# Fitting a helical minibinder to a NUMOD4 domain-containing protein

The target is a NUMOD4 domain-containing protein from Bacteroidales.

Target sequence: MEVWKDIPGFENYQISNYGNVKSLNYGRTGKTKLLKPTISGKGYLQVRLSKSGKPNALLVHRLVAMAFIQNLNNRKQINHKDENKFNNNANNLEWCDNQYNNTYNGKHNKIAKAVIQRSKAGNEIARYKSIREAERKTGIKNITITRCCKGVYKTAGGYVWEYNLTAREV

Starting binder, 81 residues: QSKFEKALDAFRELIDNIEFPDDEDRAYLRSTYDSLKEDGKDAALQAMFQASRLRDKYSKLGNSEEYTALSEQMQKLDDAQ

Modelled complex:
């Protein structure tokens, strides 16, 4: 069940336990709108929230953890349990320290992008937690899947590919 | 003494004077105070979420003024950044 909480200090914005962010006064119109996140340089989802007329970029997973997960031990970082940085459902997040979140050999392995495979007719065929998984399971090269997700190619391997930027299905 | 430091002192005073039915809530707020003192303004948003949680948790007890004061004090900490 999706639960919404106000984001303190950011009037008219809310964060959900599914990792969705909404404005209750979008464009100062009084209308509610789900915000579409962007991808940070390190592969995390971020939103831009207005505070006192100034934009503020905030990481979605941090908002979810602060709102829904107690941090009794004052840990500084947040781990994605399934290693999918787009899955910001509260049940996929945990507070952790640098040792837990950074492996000796794996700093760059934390940049994983979930994708959806669709037929040309638009029917969903499969979801993959990363483009690498999609390549392993389909044999379609990750570079062509990536170009399809970015809109450079219409199809890859006869399929339409898009990033799965939301955690709507937990 | 800065605005932030004054707000932090007032926050500690509120923590010490509020009657918490659950001892864990006071302990968590003291841990939050320590985080604010050590990391400064970077911990303020997390502290504001905690104040909001406690206000909501205790609002049904029929006296939320102390927890509203806590939320207002957290807003002062955020404003002082």
């Amino acid at each position: 069940m999706e639960v919404w909480k106000d984001i303190p200090g950011f009037e008219n914005y809310q964060i959900s336990n599914y990792g969705n962010v909404k404005s209750l006064n979008y464009g100062r119109t009084g209308k509610t709108k789900l915000l579409k996140p962007t991808i940070s340089g390190k592969g995390y989802l971020q939103v831009r929230l207005s505070k006192s007329g100034k934009p503020n970029a905030l990481l979605v997973h941090r908002l979810v953890a602060m709102a829904f997960i107690q941090n009794l031990n004052n840990r500084k970082q947040i781990n994605h349990k399934d290693e999918n940085k787009f899955n910001n459902n509260a049940n996929n997040l945990e507070w952790c320290d640098n040792q837990y979140n950074n492996t000796y050999n794996g700093k760059h392995n934390k940049i994983a992008k979930a994708v959806i495979q669709r037929s040309k007719a638009g029917n969903e065929i499969a979801r993959y937690k990363s483009i690498r998984e999609a390549e392993r399971k389909t044999g379609i090269k990750n570079i062509t899947i990536t170009r399809c997700c970015k809109g450079v190619y219409k199809t890859a391997g006869g399929y339409v590919w898009e990033y799965n930027l939301t955690a709507r299905e937990v | 003494q800065s605005k932030f430091e004054k707000a932090l002192d007032a926050f500690r005073e509120l923590i010490d004077n509020i009657e918490f039915p659950d001892d864990e809530d006071r302990a968590y707020l003291r841990s939050t105070y320590d985080s604010l003192k050590e990391d400064g303004k970077d911990a303020a948003l997390q502290a504001m979420f905690q104040a909001s949680r406690l206000r909501d948790k205790y609002s049904k007890l029929g006296n939320s003024e102390e927890y509203t004061a806590l939320s207002e004090q957290m807003q002062k900490l955020d404003d002082a950044q």

The site combines a helix bearing Met66 and Ala67, a neighboring loop around Pro8, and a mostly polar loop from Gln70 to Asn74. Every structure and outcome described here is a model's prediction, with no experiment behind it.

At the start, binder helix 3 lays Leu45, Gln46, Met48 and Phe49 over the target's Pro8 and Met66 region. On helix 2, binder Tyr28 hydrogen-bonds to the backbone of target Asn71, and Ser35 to target Asn74. Binder Asp39 and Asp78 form salt bridges with target Lys76 and Lys51, respectively. Each round is built on, and compared with, the best design so far, called the template.

## Helices 2 and 3 across the site

Round 1, E24Q/Y28I/L45F/F49W, is predicted to destabilize the complex severely. No reliable pose emerges, so the new contacts are unknown. Binder Ile28 lacks the tyrosine hydroxyl, and the larger rings at 45 and 49 may crowd the surface around target Met66.

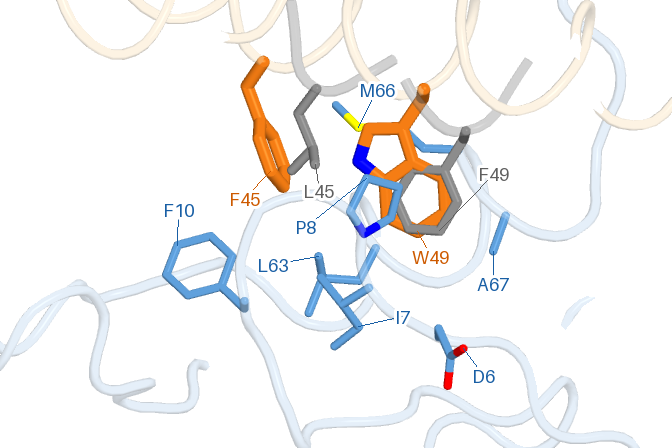
Binder substitutions F49W and L45F near target Ile7, Pro8, Met66 and Ala67, with old side chains gray, new ones orange and target residues blue. Each close-up shows one of several predicted models, with close polar atoms joined by dashes; some don't hold up in repeat predictions, and the text doesn't count them.

In round 2, D39L/Q46N/F49W/D78N is computed to be highly unfavorable, again without a dependable pose. It removes the binder charges that pair with target Lys76 and Lys51 and shortens the side chain touching target Trp95. Tryptophan at 49 is common to both rounds, but is not tested alone.

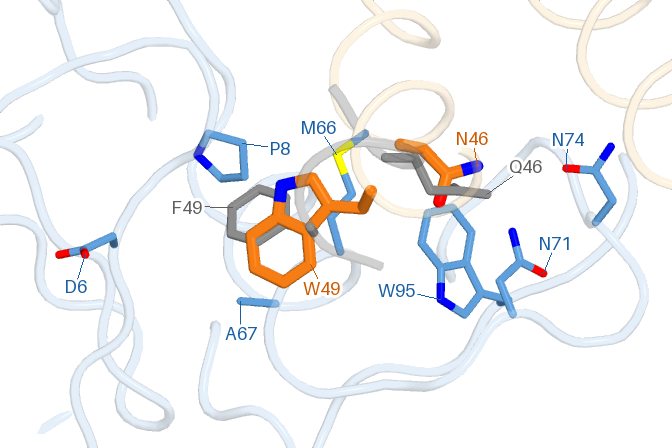
F49W and Q46N near target Pro8, Met66, Ala67 and Trp95.

Round 3 introduces E24Y/S31W/L45Y/R53Y, which is predicted to be very damaging. The binder cannot be placed with confidence. Its Ser31 only grazed target Leu72 and Asn74, but a light contact need not mean there is room for tryptophan. The starting design remains the template.

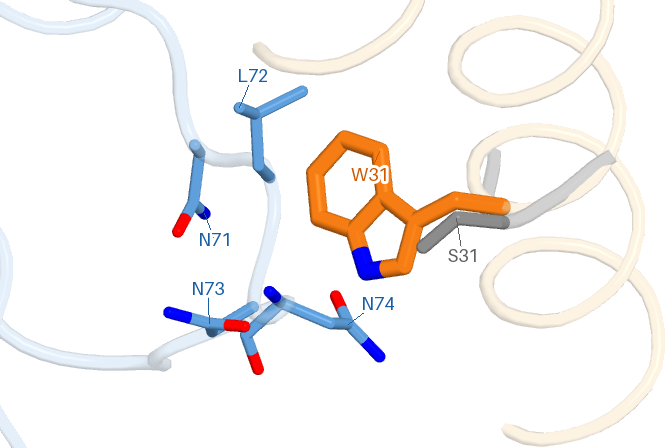
S31W, laid onto the earlier pose, beside target Leu72, Asn73 and Asn74.

## Helix 4 and the polar loop

S35G/D78F, in round 4, is predicted to stabilize the complex. Binder Gly35 gives up the hydrogen bond to target Asn74. Binder Phe78 trades a salt bridge for packing against target Phe10, Lys51 and Asn56, while binder Asp42 gains a salt bridge to target Arg62. Covering nonpolar surface may repay the loss of exposed polar bonds, though the substitutions are not separated. This becomes the template.

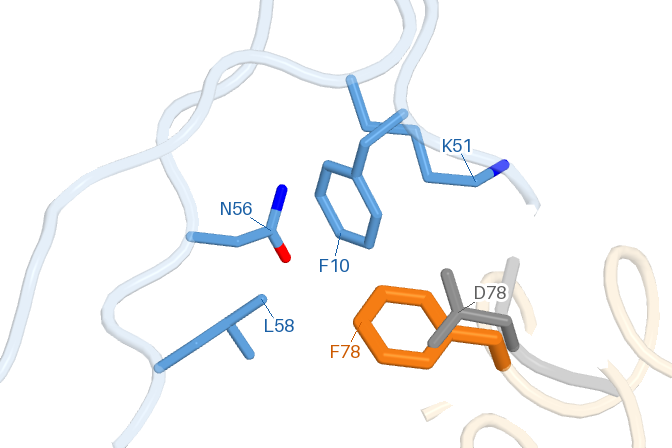
D78F, with the old binder laid onto the new pose, near target Phe10, Lys51 and Asn56.

Round 5, Y28L/G35A/D39E/R53H, is predicted to diminish binding sharply. Binder Leu28 touches target Leu72, but loses tyrosine's packing on Gln70 and its bond to the Asn71 backbone. Binder Glu39 forms a salt bridge with target Lys76, while the bridge to target Arg62 disappears.

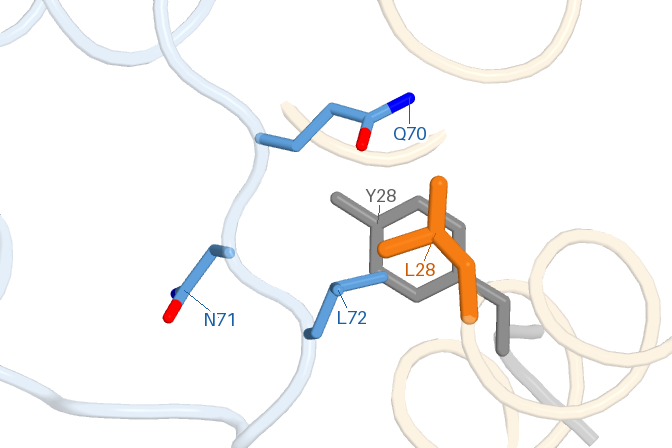
Y28L beside target Gln70, Asn71 and Leu72.

For round 6, E38D/Q46Y/Q75D/F78Q is computed to be strongly unfavorable. Binder Tyr46 keeps target Met66 but loses Trp95 and the hydrogen bond to Asn71. Binder Asp75 and Gln78 make no lasting contact, so helix 4 lets go of target Gly9 and Phe10. A new salt bridge from binder Asp38 to target Lys76 apparently cannot compensate.

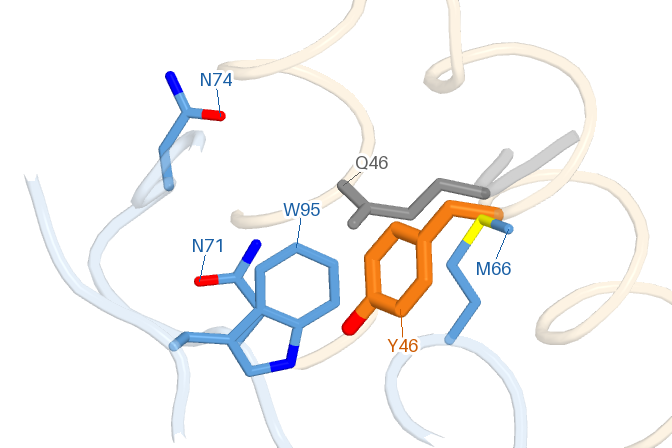
Q46Y among target Met66, Asn71, Asn74 and Trp95.

Y28H/Q46L/S52M/F78T, in round 7, is predicted to destabilize the complex greatly. Binder His28 misses the backbone of target Asn71, Leu46 retains only target Met66, and the small Thr78 merely brushes target Lys51. Binder Met52 adds packing on target Pro8, but all three helices at the interface have lost contacts.

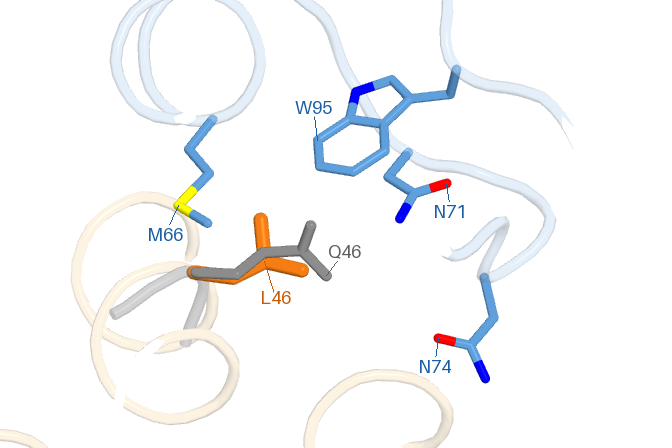
Q46L near target Met66, Asn71 and Trp95.

Round 8 tests Y28L/D79L and is predicted to be very damaging. Binder Leu28 again exchanges the bond to target Asn71 for contact with Leu72, and binder Leu79 forfeits a salt bridge to target Lys51. Both replace a polar interaction with a side chain that cannot hydrogen-bond, so either could be responsible.

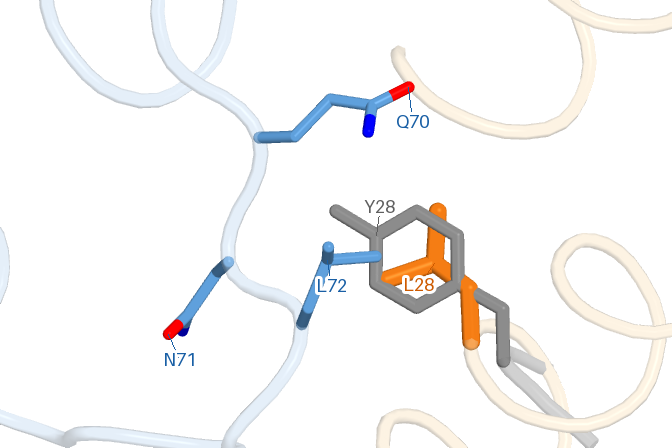
Y28L against target Gln70, Asn71 and Leu72.

In round 9, A27Q/Y28E/S31A/D34E is predicted to be advantageous. Binder Glu28 preserves the bond to the backbone of target Asn71, which suggests that this bond matters more than an aromatic ring. Where alanine made no steady contact, binder Gln27 packs on target Leu72 and hydrogen-bonds to its backbone and to Asn73. Long polar side chains seem suited to this loop's exposed amides. All four substitutions enter the template.

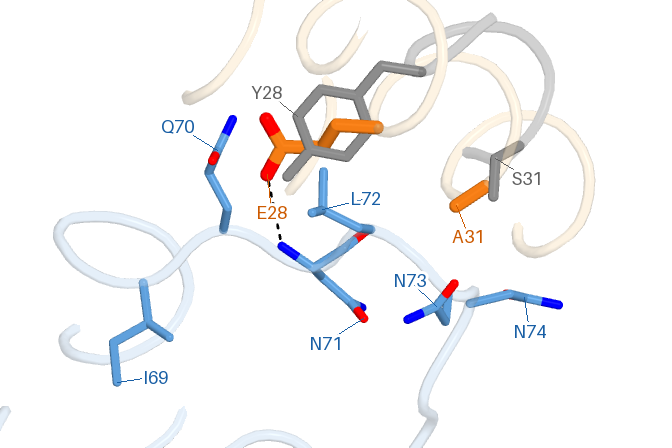
Y28E and S31A along the target loop from Gln70 to Asn74.

## The edges of the hydrophobic patch

S52M/N63A, in round 10, is computed to be markedly unfavorable. Binder Met52 packs on target Asp6 and Pro8, while binder position 63 makes no steady contact before or after. Binder Gln27 loses its bond to target Asn73, and helix 4 loses packing on target Gly9 and Lys51. The methionine may nudge the binder out of position, or the loop substitution may affect its fold.

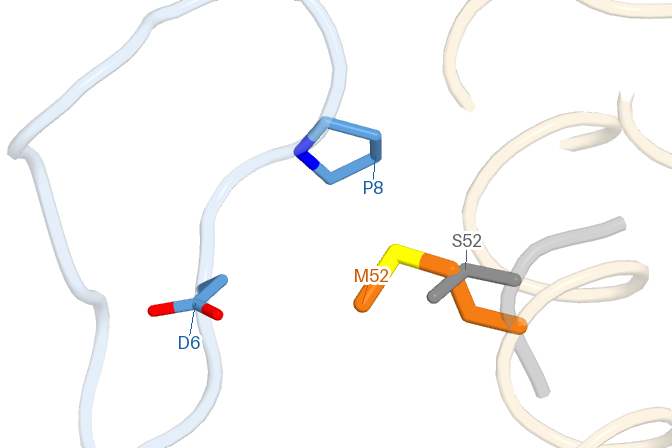
S52M next to target Asp6 and Pro8.

Round 11, F11V/E24N/Q50V/R53N, is predicted to boost binding. Binder Arg53 hardly reached target Gln70, whereas Asn53 hydrogen-bonds to target Lys5 and the Ala67 backbone. A short neutral amide plausibly suits a spot beside lysine better than another positive charge. Binder Asn24 stays on target Leu72, and binder Asp25 and Glu28 gain bonds to target Gln70. The new valines have no steady target contact. The whole set is carried forward.

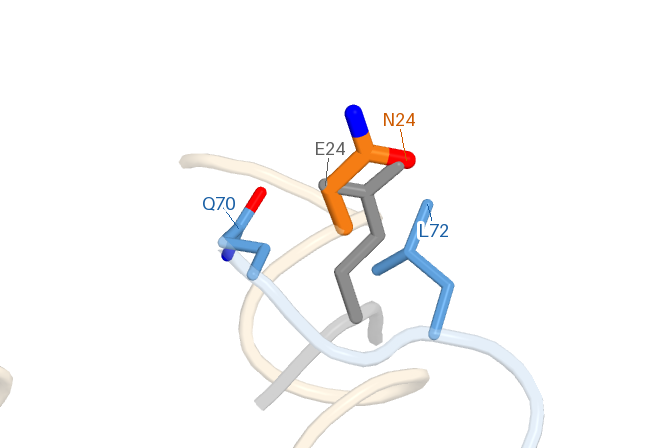
E24N beside target Gln70 and Leu72.

With E28D/A31H/E34R/E38K, round 12 is predicted to destabilize the complex substantially. Binder Asp28 leaves target Gln70 and Asn71 for Arg147 and Tyr153, a sign that the binder has shifted. Binder Lys38 loses glutamate's bonds to target Asn74 and Lys76. The shorter reach at 28, added bulk at 31 and reversed charges could each contribute.

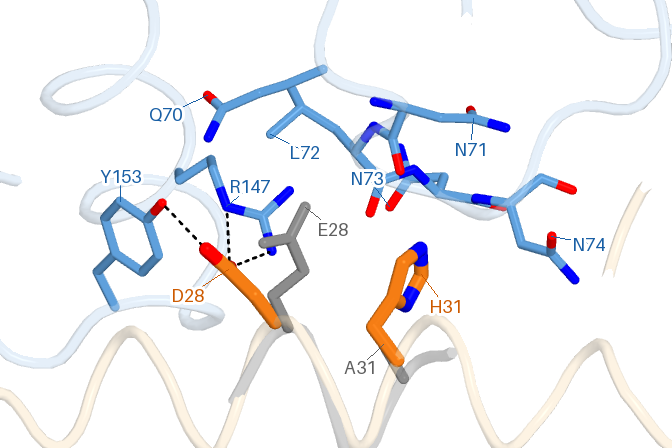
E28D and A31H, with the old binder laid onto the new pose, shown with target Gln70 to Asn74, Arg147 and Tyr153.

## Helix 3 and its neighbors

Round 13, G35T/F49N, is predicted to diminish binding greatly. Binder Thr35 gains a hydrogen bond to target Asn74, but Asn49 keeps only target Pro8 and Met66, losing Ile7, Ile15, Leu63 and Ala67. The likely cost is leaving a hydrophobic pocket partly empty, with a polar group at its mouth.

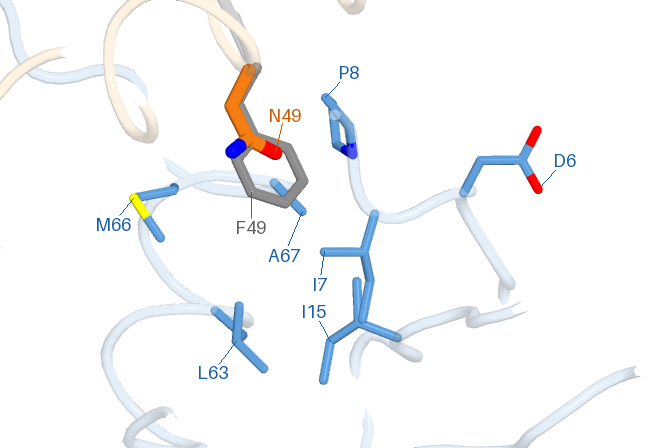
F49N among target Ile7, Pro8, Ile15, Leu63, Met66 and Ala67.

A44I/E66Q, in round 14, is computed to be favorable. Neither binder position makes steady contact with the target, before or after. Binder Leu45 gains packing on target Pro8, and binder Gln81 bonds to target Lys51. The contacts do not reveal the cause, though an effect on the binder's own packing is possible. This design becomes the template.

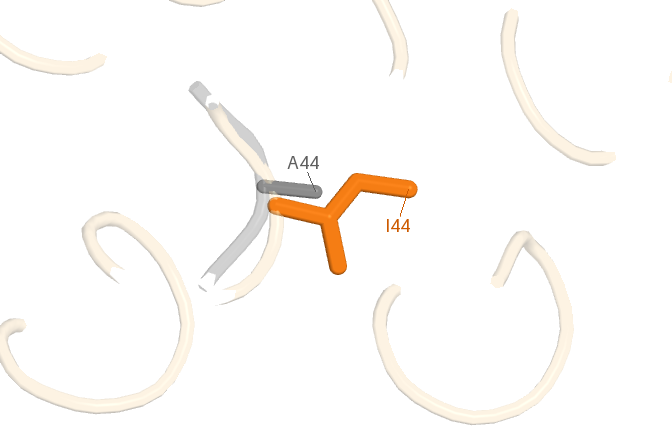
A44I, with no target residue close enough to be drawn.

In round 15, E38D/Q46K/F49M/N53F is predicted to be highly damaging. Binder Met49 is hydrophobic, yet misses target Ile7, Ile15 and Leu63, so the ring's shape probably matters too. Binder Phe53 cannot bond to target Lys5 or Ala67, and Asp38 loses target Asn74 and Lys76. Binder Lys46 retains the packing on target Met66 and Trp95.

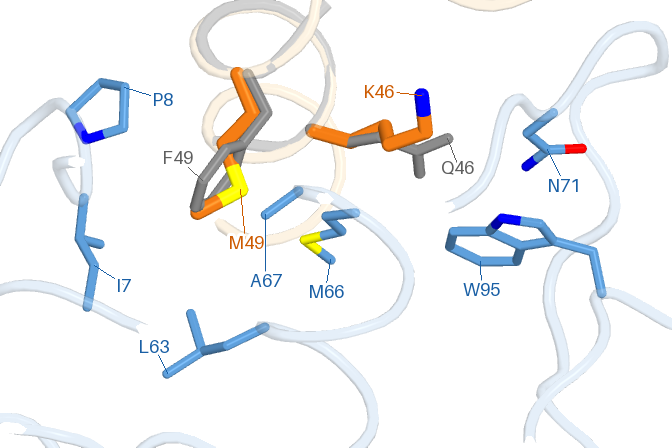
F49M and Q46K near target Ile7, Pro8, Leu63, Met66 and Trp95.

N24K/N53Q, in round 16, is computed to be very unfavorable. Binder Gln53, longer by a methylene, keeps the bond to the backbone of target Ala67 but loses Lys5. Binder Lys24 leaves target Leu72, as does the unchanged Gln27. Both the exact reach at 53 and the hold on the loop may matter.

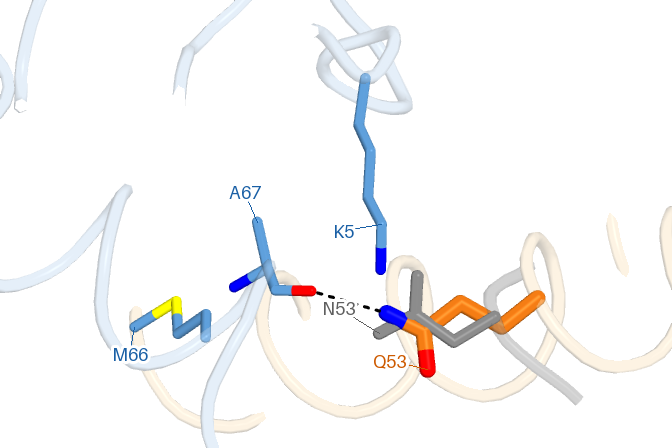
N53Q beside target Lys5, Met66 and Ala67.

Round 17, E28Q/D39Y/L45D/Q46L, is predicted to destabilize the complex drastically. No trustworthy pose results. Binder Asp45 puts a charge where leucine covered target Pro8 and Met66, and Tyr39 removes a charged partner of target Lys76. Both are plausible liabilities, but neither is isolated.

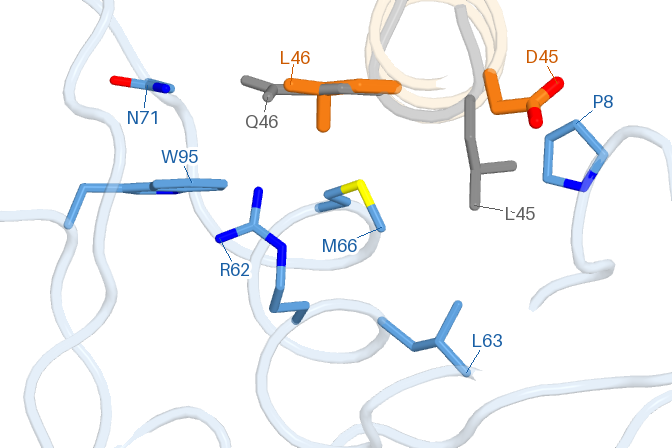
L45D and Q46L, laid onto the earlier pose, near target Pro8, Arg62, Met66 and Trp95.

## What the target wants from a binder

The best design is that of round 14, which combines the substitutions of rounds 4, 9, 11 and 14. It is computed to be far more favorable than the start, and its interface is predicted with confidence.

Final binder: QSKFEKALDAVRELIDNIEFPDDNDRQELRATYEGLKEDGKDAILQAMFVASNLRDKYSKLGNSEQYTALSEQMQKLFDAQ

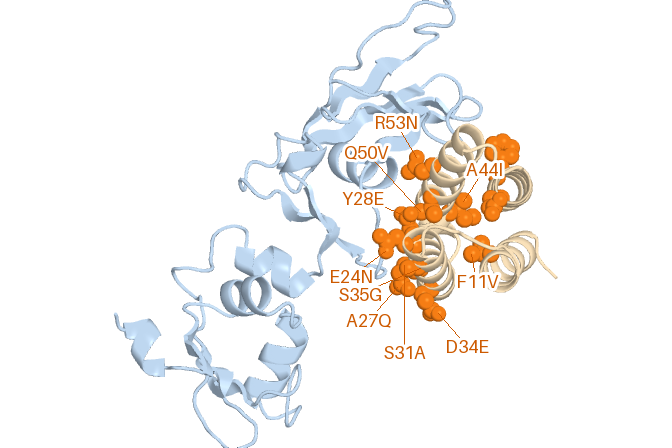
The final complex, with the target pale blue, the binder pale orange and side chains that differ from the start as orange spheres.

Because substitutions come in groups, preferences at single positions are inferences. At the center, the predictions favor binder Phe49 in the pocket of target Ile7, Pro8, Ile15, Leu63, Met66 and Ala67, flanked by nonpolar Leu45 and Met48. Binder Gln46 covers target Met66 and Trp95, and the short amide of Asn53 links target Lys5 and Ala67.

Along the polar loop, they favor a side chain at binder 28 that bonds to the backbone of target Asn71, as glutamate and tyrosine do. Binder Asn24 and Gln27 hold target Leu72, positions 31 and 35 stay small, and acidic Glu38 and Asp39 face target Lys76. On helix 4, phenylalanine at 78 is retained, although its packing ends up on target Gly9.

The predictions disfavor designs that replace Phe49, put a charge or an aromatic ring at 45, place an aliphatic or short side chain at 28, or reverse the charge facing target Lys76. An added contact at the rim does not appear to repay the loss of these interactions.